The target was a MoaD/ThiS family protein from Verrucomicrobiales: MPTIAFSKNIRTHVDVDRTAVAGKTVREALDSVLETQPKLGSYLLDDAGGVRKHVAIFINGESIRDREKLSDAVAESDEIFVMQALSGG

The starting design was a 71-residue minibinder: MVQEQVERLKELIREGNPAAAREVLRLREYFMYAMRNYPDDEEIMDNVEEALQVLAEAQPFMDFAVRVANQ

Predicted starting complex, target first:
Amino acid sequence: MPTIAFSKNIRTHVDVDRTAVAGKTVREALDSVLETQPKLGSYLLDDAGGVRKHVAIFINGESIRDREKLSDAVAESDEIFVMQALSGG
Amino acid sequence: MVQEQVERLKELIREGNPAAAREVLRLREYFMYAMRNYPDDEEIMDNVEEALQVLAEAQPFMDFAVRVANQ
Repeated sequence: MPTIAFSKNIRTHVDVDRTAVAGKTVREALDSVLETQPKLGSYLLDDAGGVRKHVAIFINGESIRDREKLSDAVAESDEIFVMQALSGG
Repeated sequence: MVQEQVERLKELIREGNPAAAREVLRLREYFMYAMRNYPDDEEIMDNVEEALQVLAEAQPFMDFAVRVANQ
């Protein structure tokens, strides 16, 4: 199963640890976590269901390409990392 | 260790240097190694987050340069 982990800044606001997740896309992996930590939704997603501008999602260190539908494919051994991007610093 | 790689990548991106592509690949490998072996280490995860910040900034530049470096 792929794993998903969250940056320190996110974990300060929502108690969510690195975990194995179900799914074959970023959307499905996130939905798996949101079932147990629904408060993450307001931190990560906009009203249209895409990822918010200040949030970055990586698969194996590479930024995802579909920030709106989160349709990027996720393989069985992939490491998903979600963080608050600190642009504009 | 990883801090030196992060600083090197920042410099290469600032210069527009295509050698940045190899540092991107090395930092992605560091990310995978750290996530699999040290996911609970706060200091290592801080370094991972810093590396990912630079990797995200590099992504548009790297889409072209990574293709060149893999030839």

The site centred on a hydrophobic patch formed by F58, F81 and M83 on the target's strands, bordered by a loop containing N60, G61, E62 and R65. The binder presented its second and third helices to it. Binder F31, M35, L52 and A56 covered the patch, E49 hydrogen-bonded to the backbone of target K8, and R36 and D63 formed salt bridges with target E79 and R65, respectively. All structures and binding effects described here were computed, not measured.

## Design 1: positions 30 and 56

Y30W and A56L strengthened predicted binding over the starting design. On the third helix, alanine had touched only target F58, whereas the longer leucine also reached target A56, probably covering the patch more fully. Neither aromatic residue at position 30 made steady contact, although the mutations were not tested apart. Elsewhere, binder R28 gained a salt bridge with target E62, and binder V48 met target F81. This design became the parent, the best so far and the basis for further mutation.

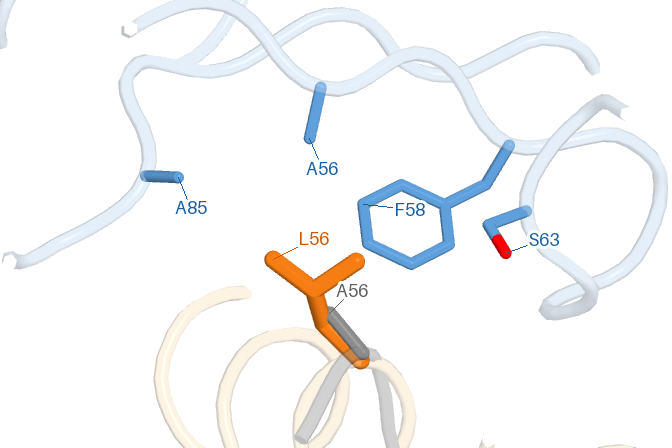
A56L, with the old side chain in gray, the new one in orange, and target A56, F58, S63 and A85 in blue. Throughout, dashed lines are the polar contacts of just the one model drawn; the text counts only contacts that most of the models share.

## Design 2: positions 39 and 49

With P39W and E49P, predicted binding was much weaker, and the binder could not be placed reliably. In the parent, loop residue P39 rested against target R18, while E49 touched target S7 and F81 and bonded to the K8 backbone. Proline cannot reproduce glutamate's side-chain bonding and may also have distorted the third helix.

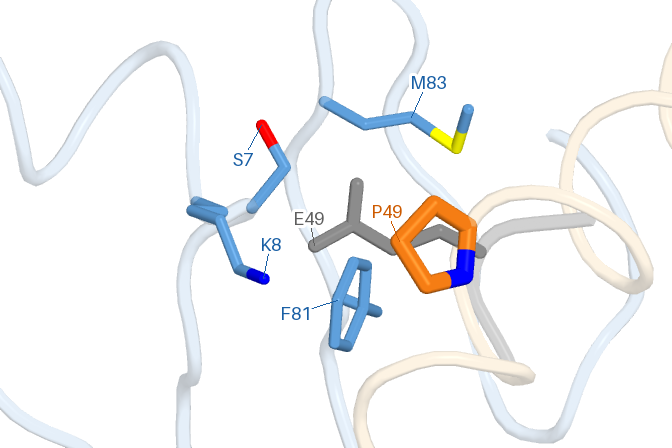
E49P overlaid on the parent's pose, near target S7, K8, F81 and M83.

## Design 3: positions 31, 39 and 63

F31L, P39D and D63E greatly weakened predicted binding. The pose shifted, and leucine kept none of the phenylalanine's contacts with target N60, G61, E79 and F81. Binder E63 preserved the charge but lost the salt bridge to target R65. New bonds from D39 to target R18 and the R11 backbone apparently could not compensate.

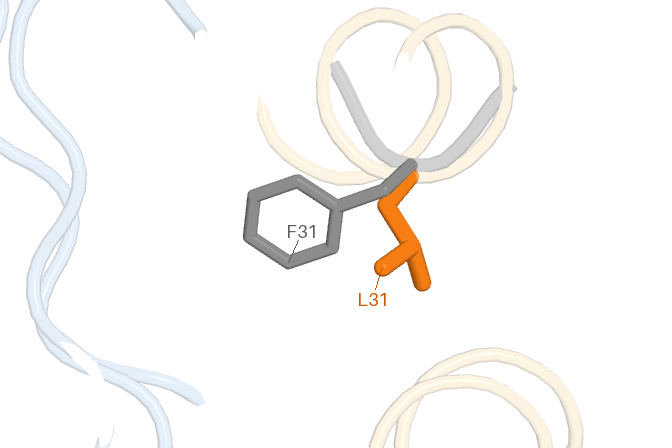
F31L, with the parent overlaid on the new pose.

## Design 4: positions 1 and 66

M1D and V66R left predicted binding essentially unchanged. Neither the binder's first residue nor position 66 on its third helix touched the target steadily, before or after, and the parent was retained.

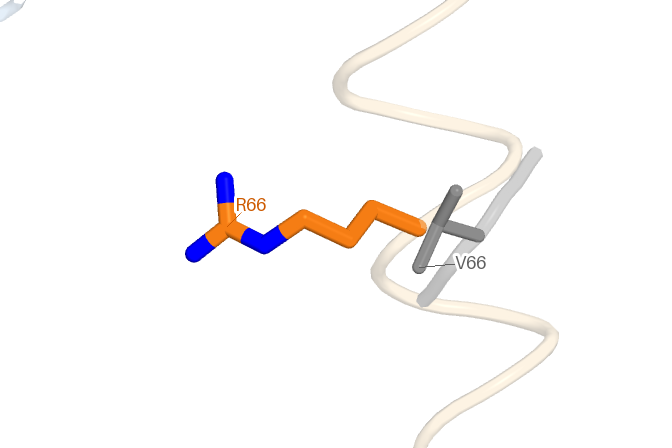
V66R, with no target residue close enough to be drawn.

## Design 5: positions 32, 46 and 49

Combining M32K, D46M and E49Q gave much weaker predicted binding and no dependable pose. Binder M32 had lain against target N60 and E79, and D46 had formed a salt bridge with target K8. Removing both acids near that lysine, D46 and E49, plausibly cost electrostatic attraction.

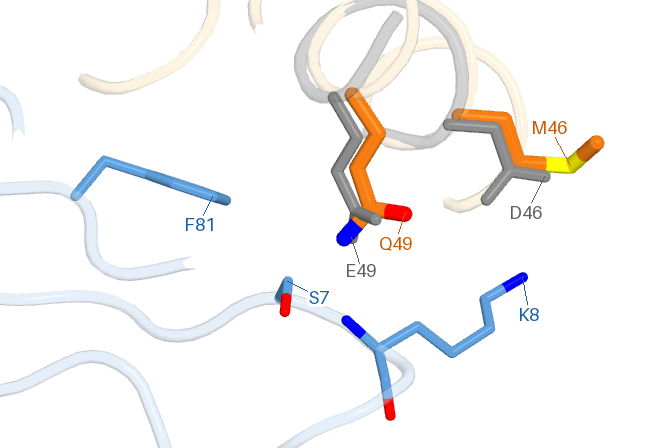
E49Q and D46M overlaid on the parent's pose, beside target S7, K8 and F81.

## Design 6: positions 42 and 52

Predicted binding weakened sharply with E42T and L52V. Binder L52 had spanned target F58, F81 and M83, but the shorter valine missed F81, and the pose shifted. At position 42, a salt bridge to target K8 became a hydrogen bond. Both the centre and the edge of the interface may therefore have loosened.

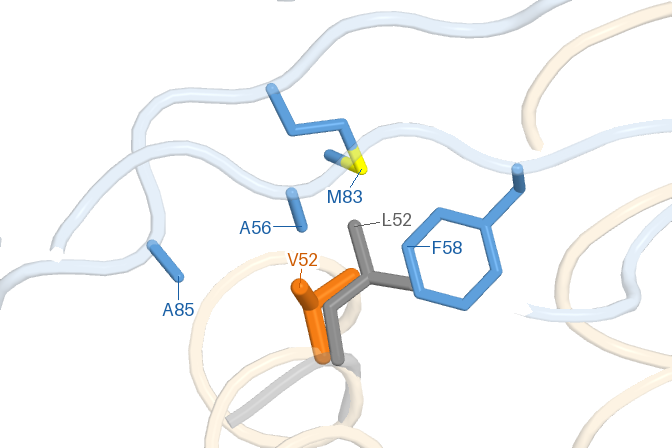
L52V near target A56, F58, M83 and A85, with the parent overlaid on the new pose.

## Design 7: positions 42 and 63

E42D and D63S weakened predicted binding. The parent's acids had paired with target K8 and R65, respectively, and neither replacement made steady contact. Aspartate was probably too short at position 42, while serine offered no charge at 63.

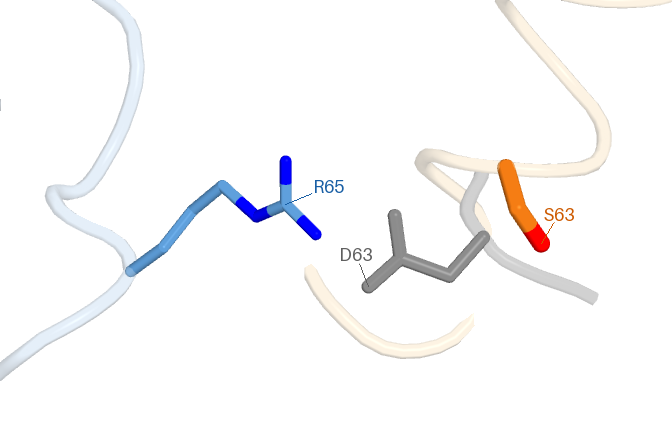
D63S beside target R65.

## Design 8: positions 46, 49 and 55

The design carrying D46E, E49K and L55I was predicted to bind far more weakly. Its placement was uncertain, so only the old contacts offered clues. Lysine put a positive charge where binder D46 and E49 had engaged target K8, possibly causing repulsion. Isoleucine also changed the shape of a side chain that had touched target G61.

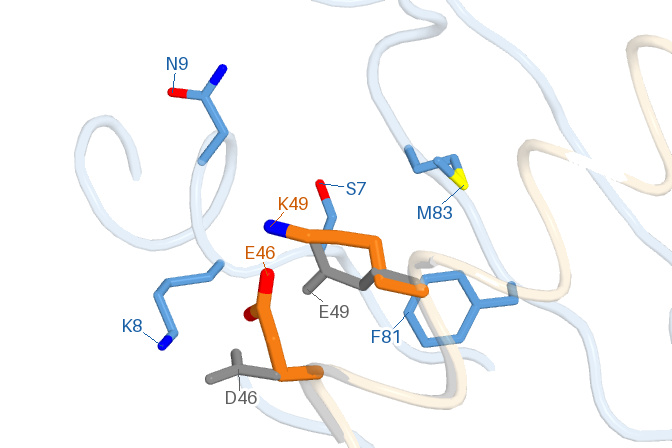
E49K and D46E overlaid on the parent's pose, near target S7, K8, N9, F81 and M83.

## Design 9: positions 39 and 48

P39R and V48A produced much weaker predicted binding in a different pose. Where proline had touched target R18, arginine engaged target N60 and E79. Alanine lost valine's contact with target F81 and only grazed M83. The new polar bonds seemingly did not make up for the original fit.

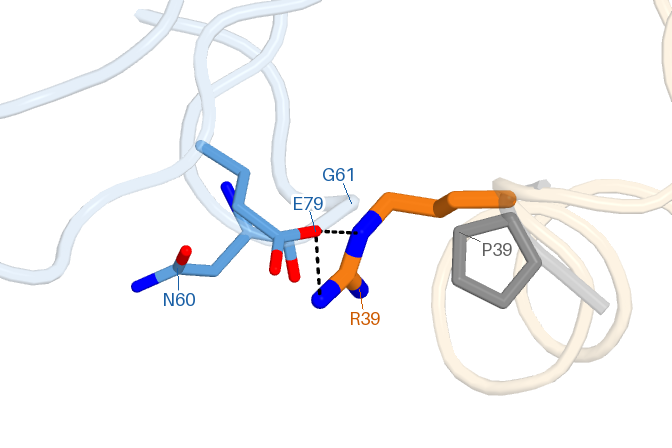
P39R near target N60, G61 and E79, with the parent overlaid on the new pose.

## Design 10: positions 31 and 35

After F31Y and M35W, predicted binding was far weaker. On the second helix, tyrosine stayed against target N60 and G61 but left E79 and F81. Tryptophan kept methionine's partners, reached target A5 and R18, and hydrogen-bonded to E79. Its bulk may nevertheless have disturbed nearby packing, since binder V48 lost touch with target F81.

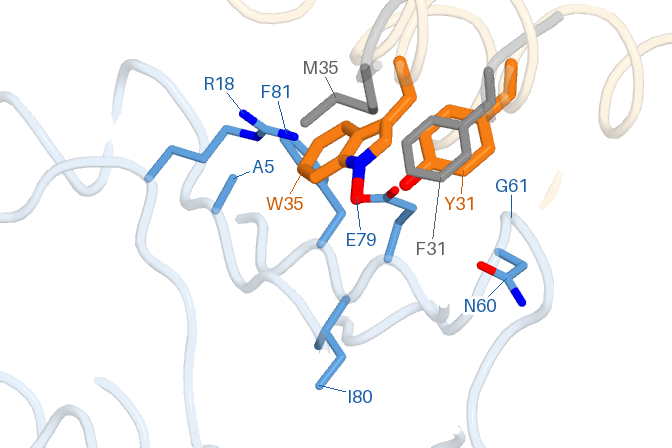
M35W and F31Y among target A5, R18, N60, G61, E79 and F81.

## Design 11: positions 52, 53 and 59

L52F, Q53K and Q59D made predicted binding much weaker, leaving no reliable model of the complex. A rigid ring may have fitted poorly in leucine's place on the hydrophobic patch. However, binder Q53 had bonded to the backbone of target L86, and Q59 had lain near the acidic target E62, so either new charge could also have contributed.

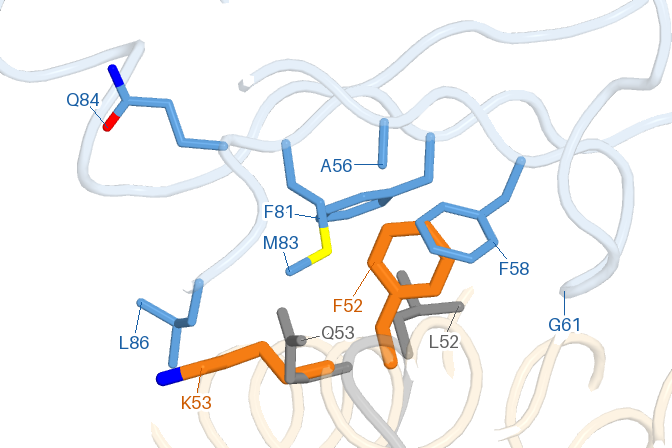
L52F and Q53K overlaid on the parent's pose, near target F58, F81, M83, Q84 and L86.

## Design 12: positions 35, 39 and 52

M35K, P39Q and L52F greatly weakened predicted binding, and the pose was unresolved. Phenylalanine at 52 was again suspect but was not isolated. Lysine brought a charge to where methionine had covered target F81, and glutamine replaced the proline beside target R18.

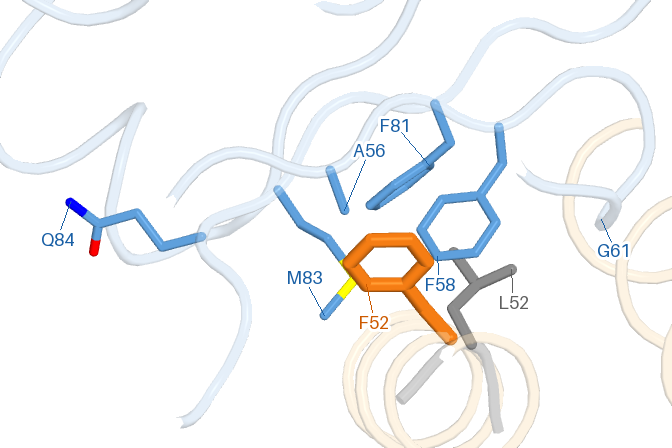
L52F overlaid on the parent's pose, near target F58, G61, F81 and M83.

## Design 13: positions 31 and 42

Pairing F31Y with E42N gave far weaker predicted binding. Tyrosine again touched only target N60 and G61, and neutral asparagine gave up the salt bridge to target K8. Binder M35 also parted from target E79, and no new contact offset these losses.

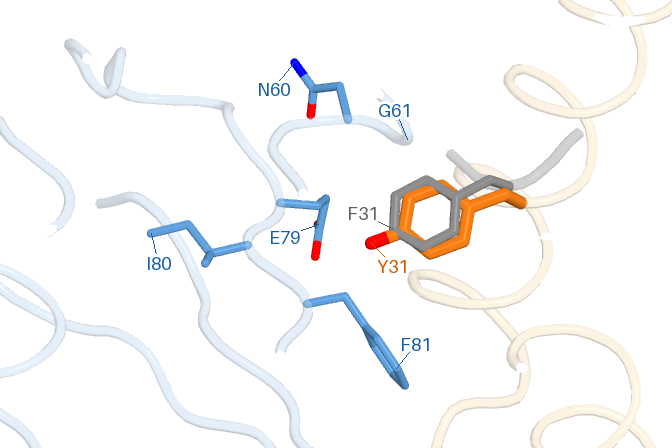
F31Y beside target N60, G61, E79, I80 and F81.

## Design 14: positions 24, 31 and 66

With V24A, F31Y and V66R, predicted binding was stronger. Unlike valine, R66 reached the target, forming a salt bridge with E62 despite the nearby positive R65. Binder Y31 kept only target N60 and G61, and position 24 remained out of contact. Binder R28 and Q53 gained hydrogen bonds to the backbones of target N60 and Q84, while R36 lost its bonds to target S77 and E79.

V66R had appeared in a neutral design and F31Y in two unfavorable ones, so the gain probably depended on the combination or on an indirect effect of V24A. All three mutations passed into the new parent.

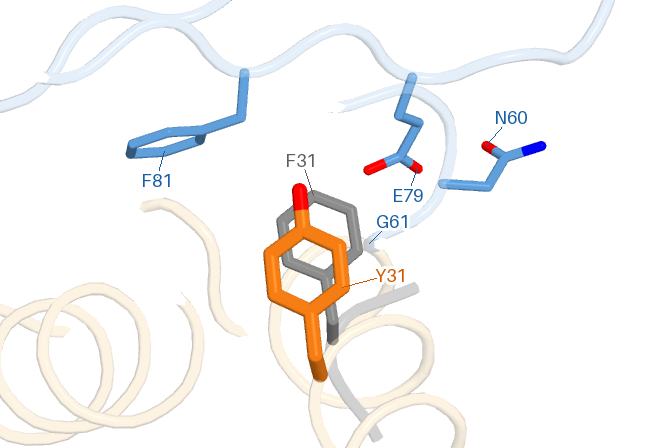
F31Y beside target N60, G61, E79 and F81.

## Design 15: positions 49 and 53

E49H and Q53N made predicted binding much weaker than the new parent's. Histidine left target S7, K8 and F81 for M83, Q84 and L86. Asparagine, one carbon shorter than glutamine, kept only target M83 and lost the hydrogen bonds to the Q84 and L86 backbones, suggesting that reach mattered here.

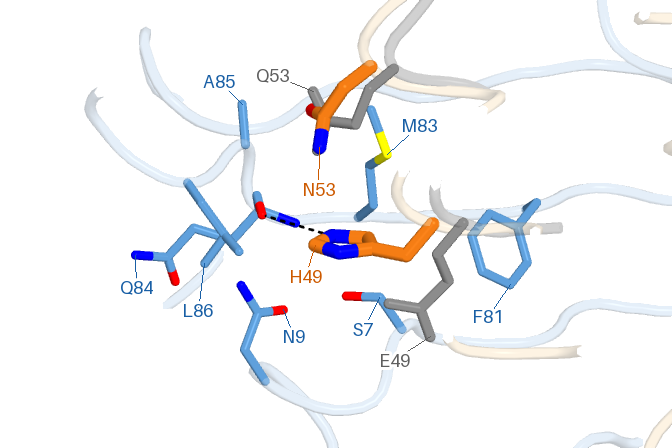
E49H and Q53N near target S7, F81, M83, Q84, A85 and L86.

## Design 16: positions 1 and 33

M1D and Y33D strengthened predicted binding, and both were carried forward. Neither position touched the target steadily, before or after. Binder Q59 gained a hydrogen bond to target E62, but the contacts did not reveal how the mutations helped.

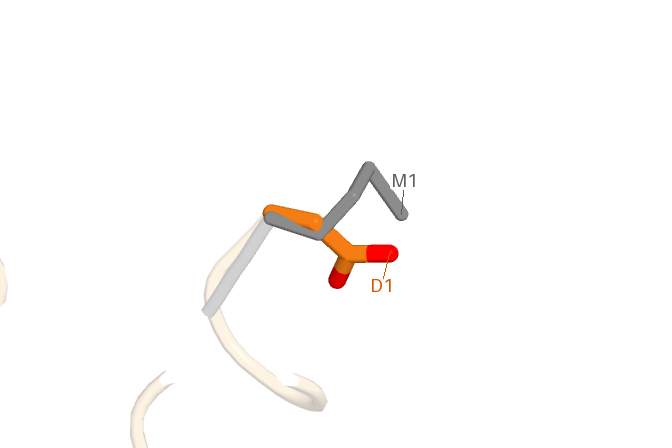
M1D, with no target residue close enough to be drawn.

## Design 17: positions 32, 56 and 59

M32R, L56Y and Q59R led to weaker predicted binding. Tyrosine kept leucine's partners and added a hydrogen bond to target R67, while R32 traded contact with target E79 for a bond to the N60 backbone. Binder R59 lost glutamine's bonds to target E62 and S63, and Q53 lost its bond to target Q84. These losses may have outweighed the additions.

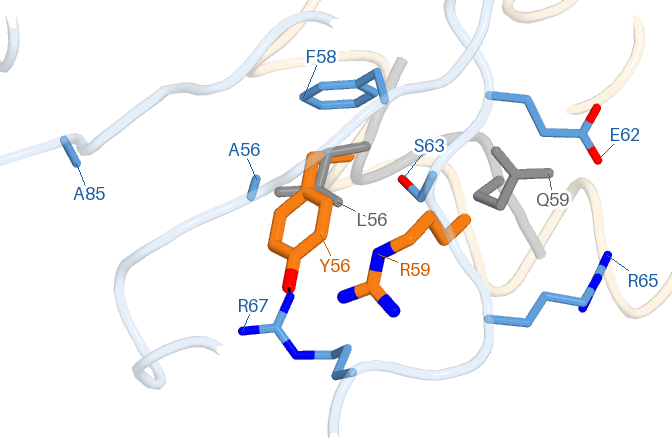
L56Y and Q59R near target A56, F58, E62, S63, R65 and R67.

## Design 18: positions 31 and 56

Y31F and L56Y weakened predicted binding. Phenylalanine regained target F81 and tyrosine additionally touched target S63, but binder Q59 lost its hydrogen bond to target E62. Both designs with Y56 fell behind the parent, suggesting that leucine fitted better, though L56Y was never tested alone.

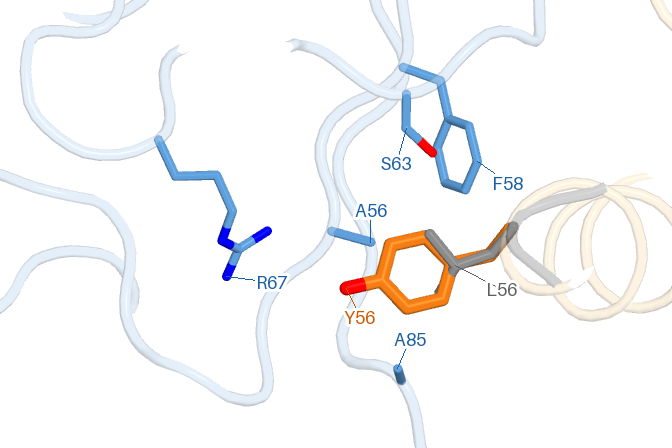
L56Y near target A56, F58, S63, R67 and A85.

## The resulting binder

Design 16 was the best overall, with far stronger predicted binding than the start. It carried M1D, V24A, Y30W, F31Y, Y33D, A56L and V66R.

Its sequence was: DVQEQVERLKELIREGNPAAAREALRLREWYMDAMRNYPDDEEIMDNVEEALQVLLEAQPFMDFARRVANQ

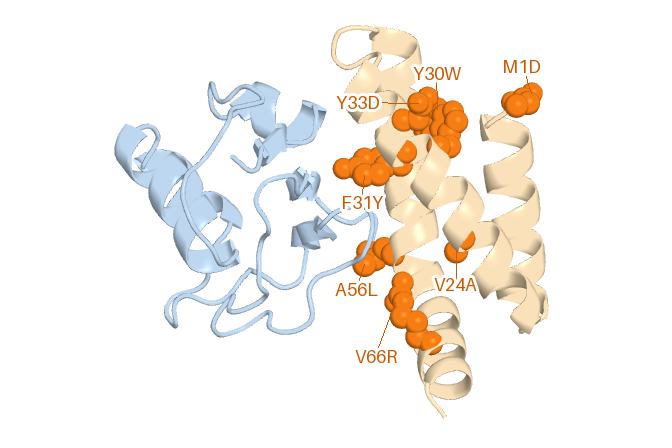
The final complex, with the target in pale blue, the binder in pale orange, and side chains that differ from the start as orange spheres.

Because mutations always came in groups, the preferences at single positions remained inferences. Over target F58, F81 and M83, the predictions favored medium-sized hydrophobic side chains: binder M35, V48, L52 and L56. Beside these, they favored an aromatic residue at 31 against target N60 and G61, with tyrosine succeeding only alongside A24 and R66.

Around that centre, the predictions favored polar side chains long enough to reach the target's backbone, namely binder E49, Q53 and Q59. They also favored complementary charges: binder E42 and D46 near target K8, D63 opposite target R65, and R28 and R66 opposite target E62. They disfavored every design that replaced E49, shrank or enlarged L52, put tyrosine at 56, or gave up a salt bridge to target K8 or R65.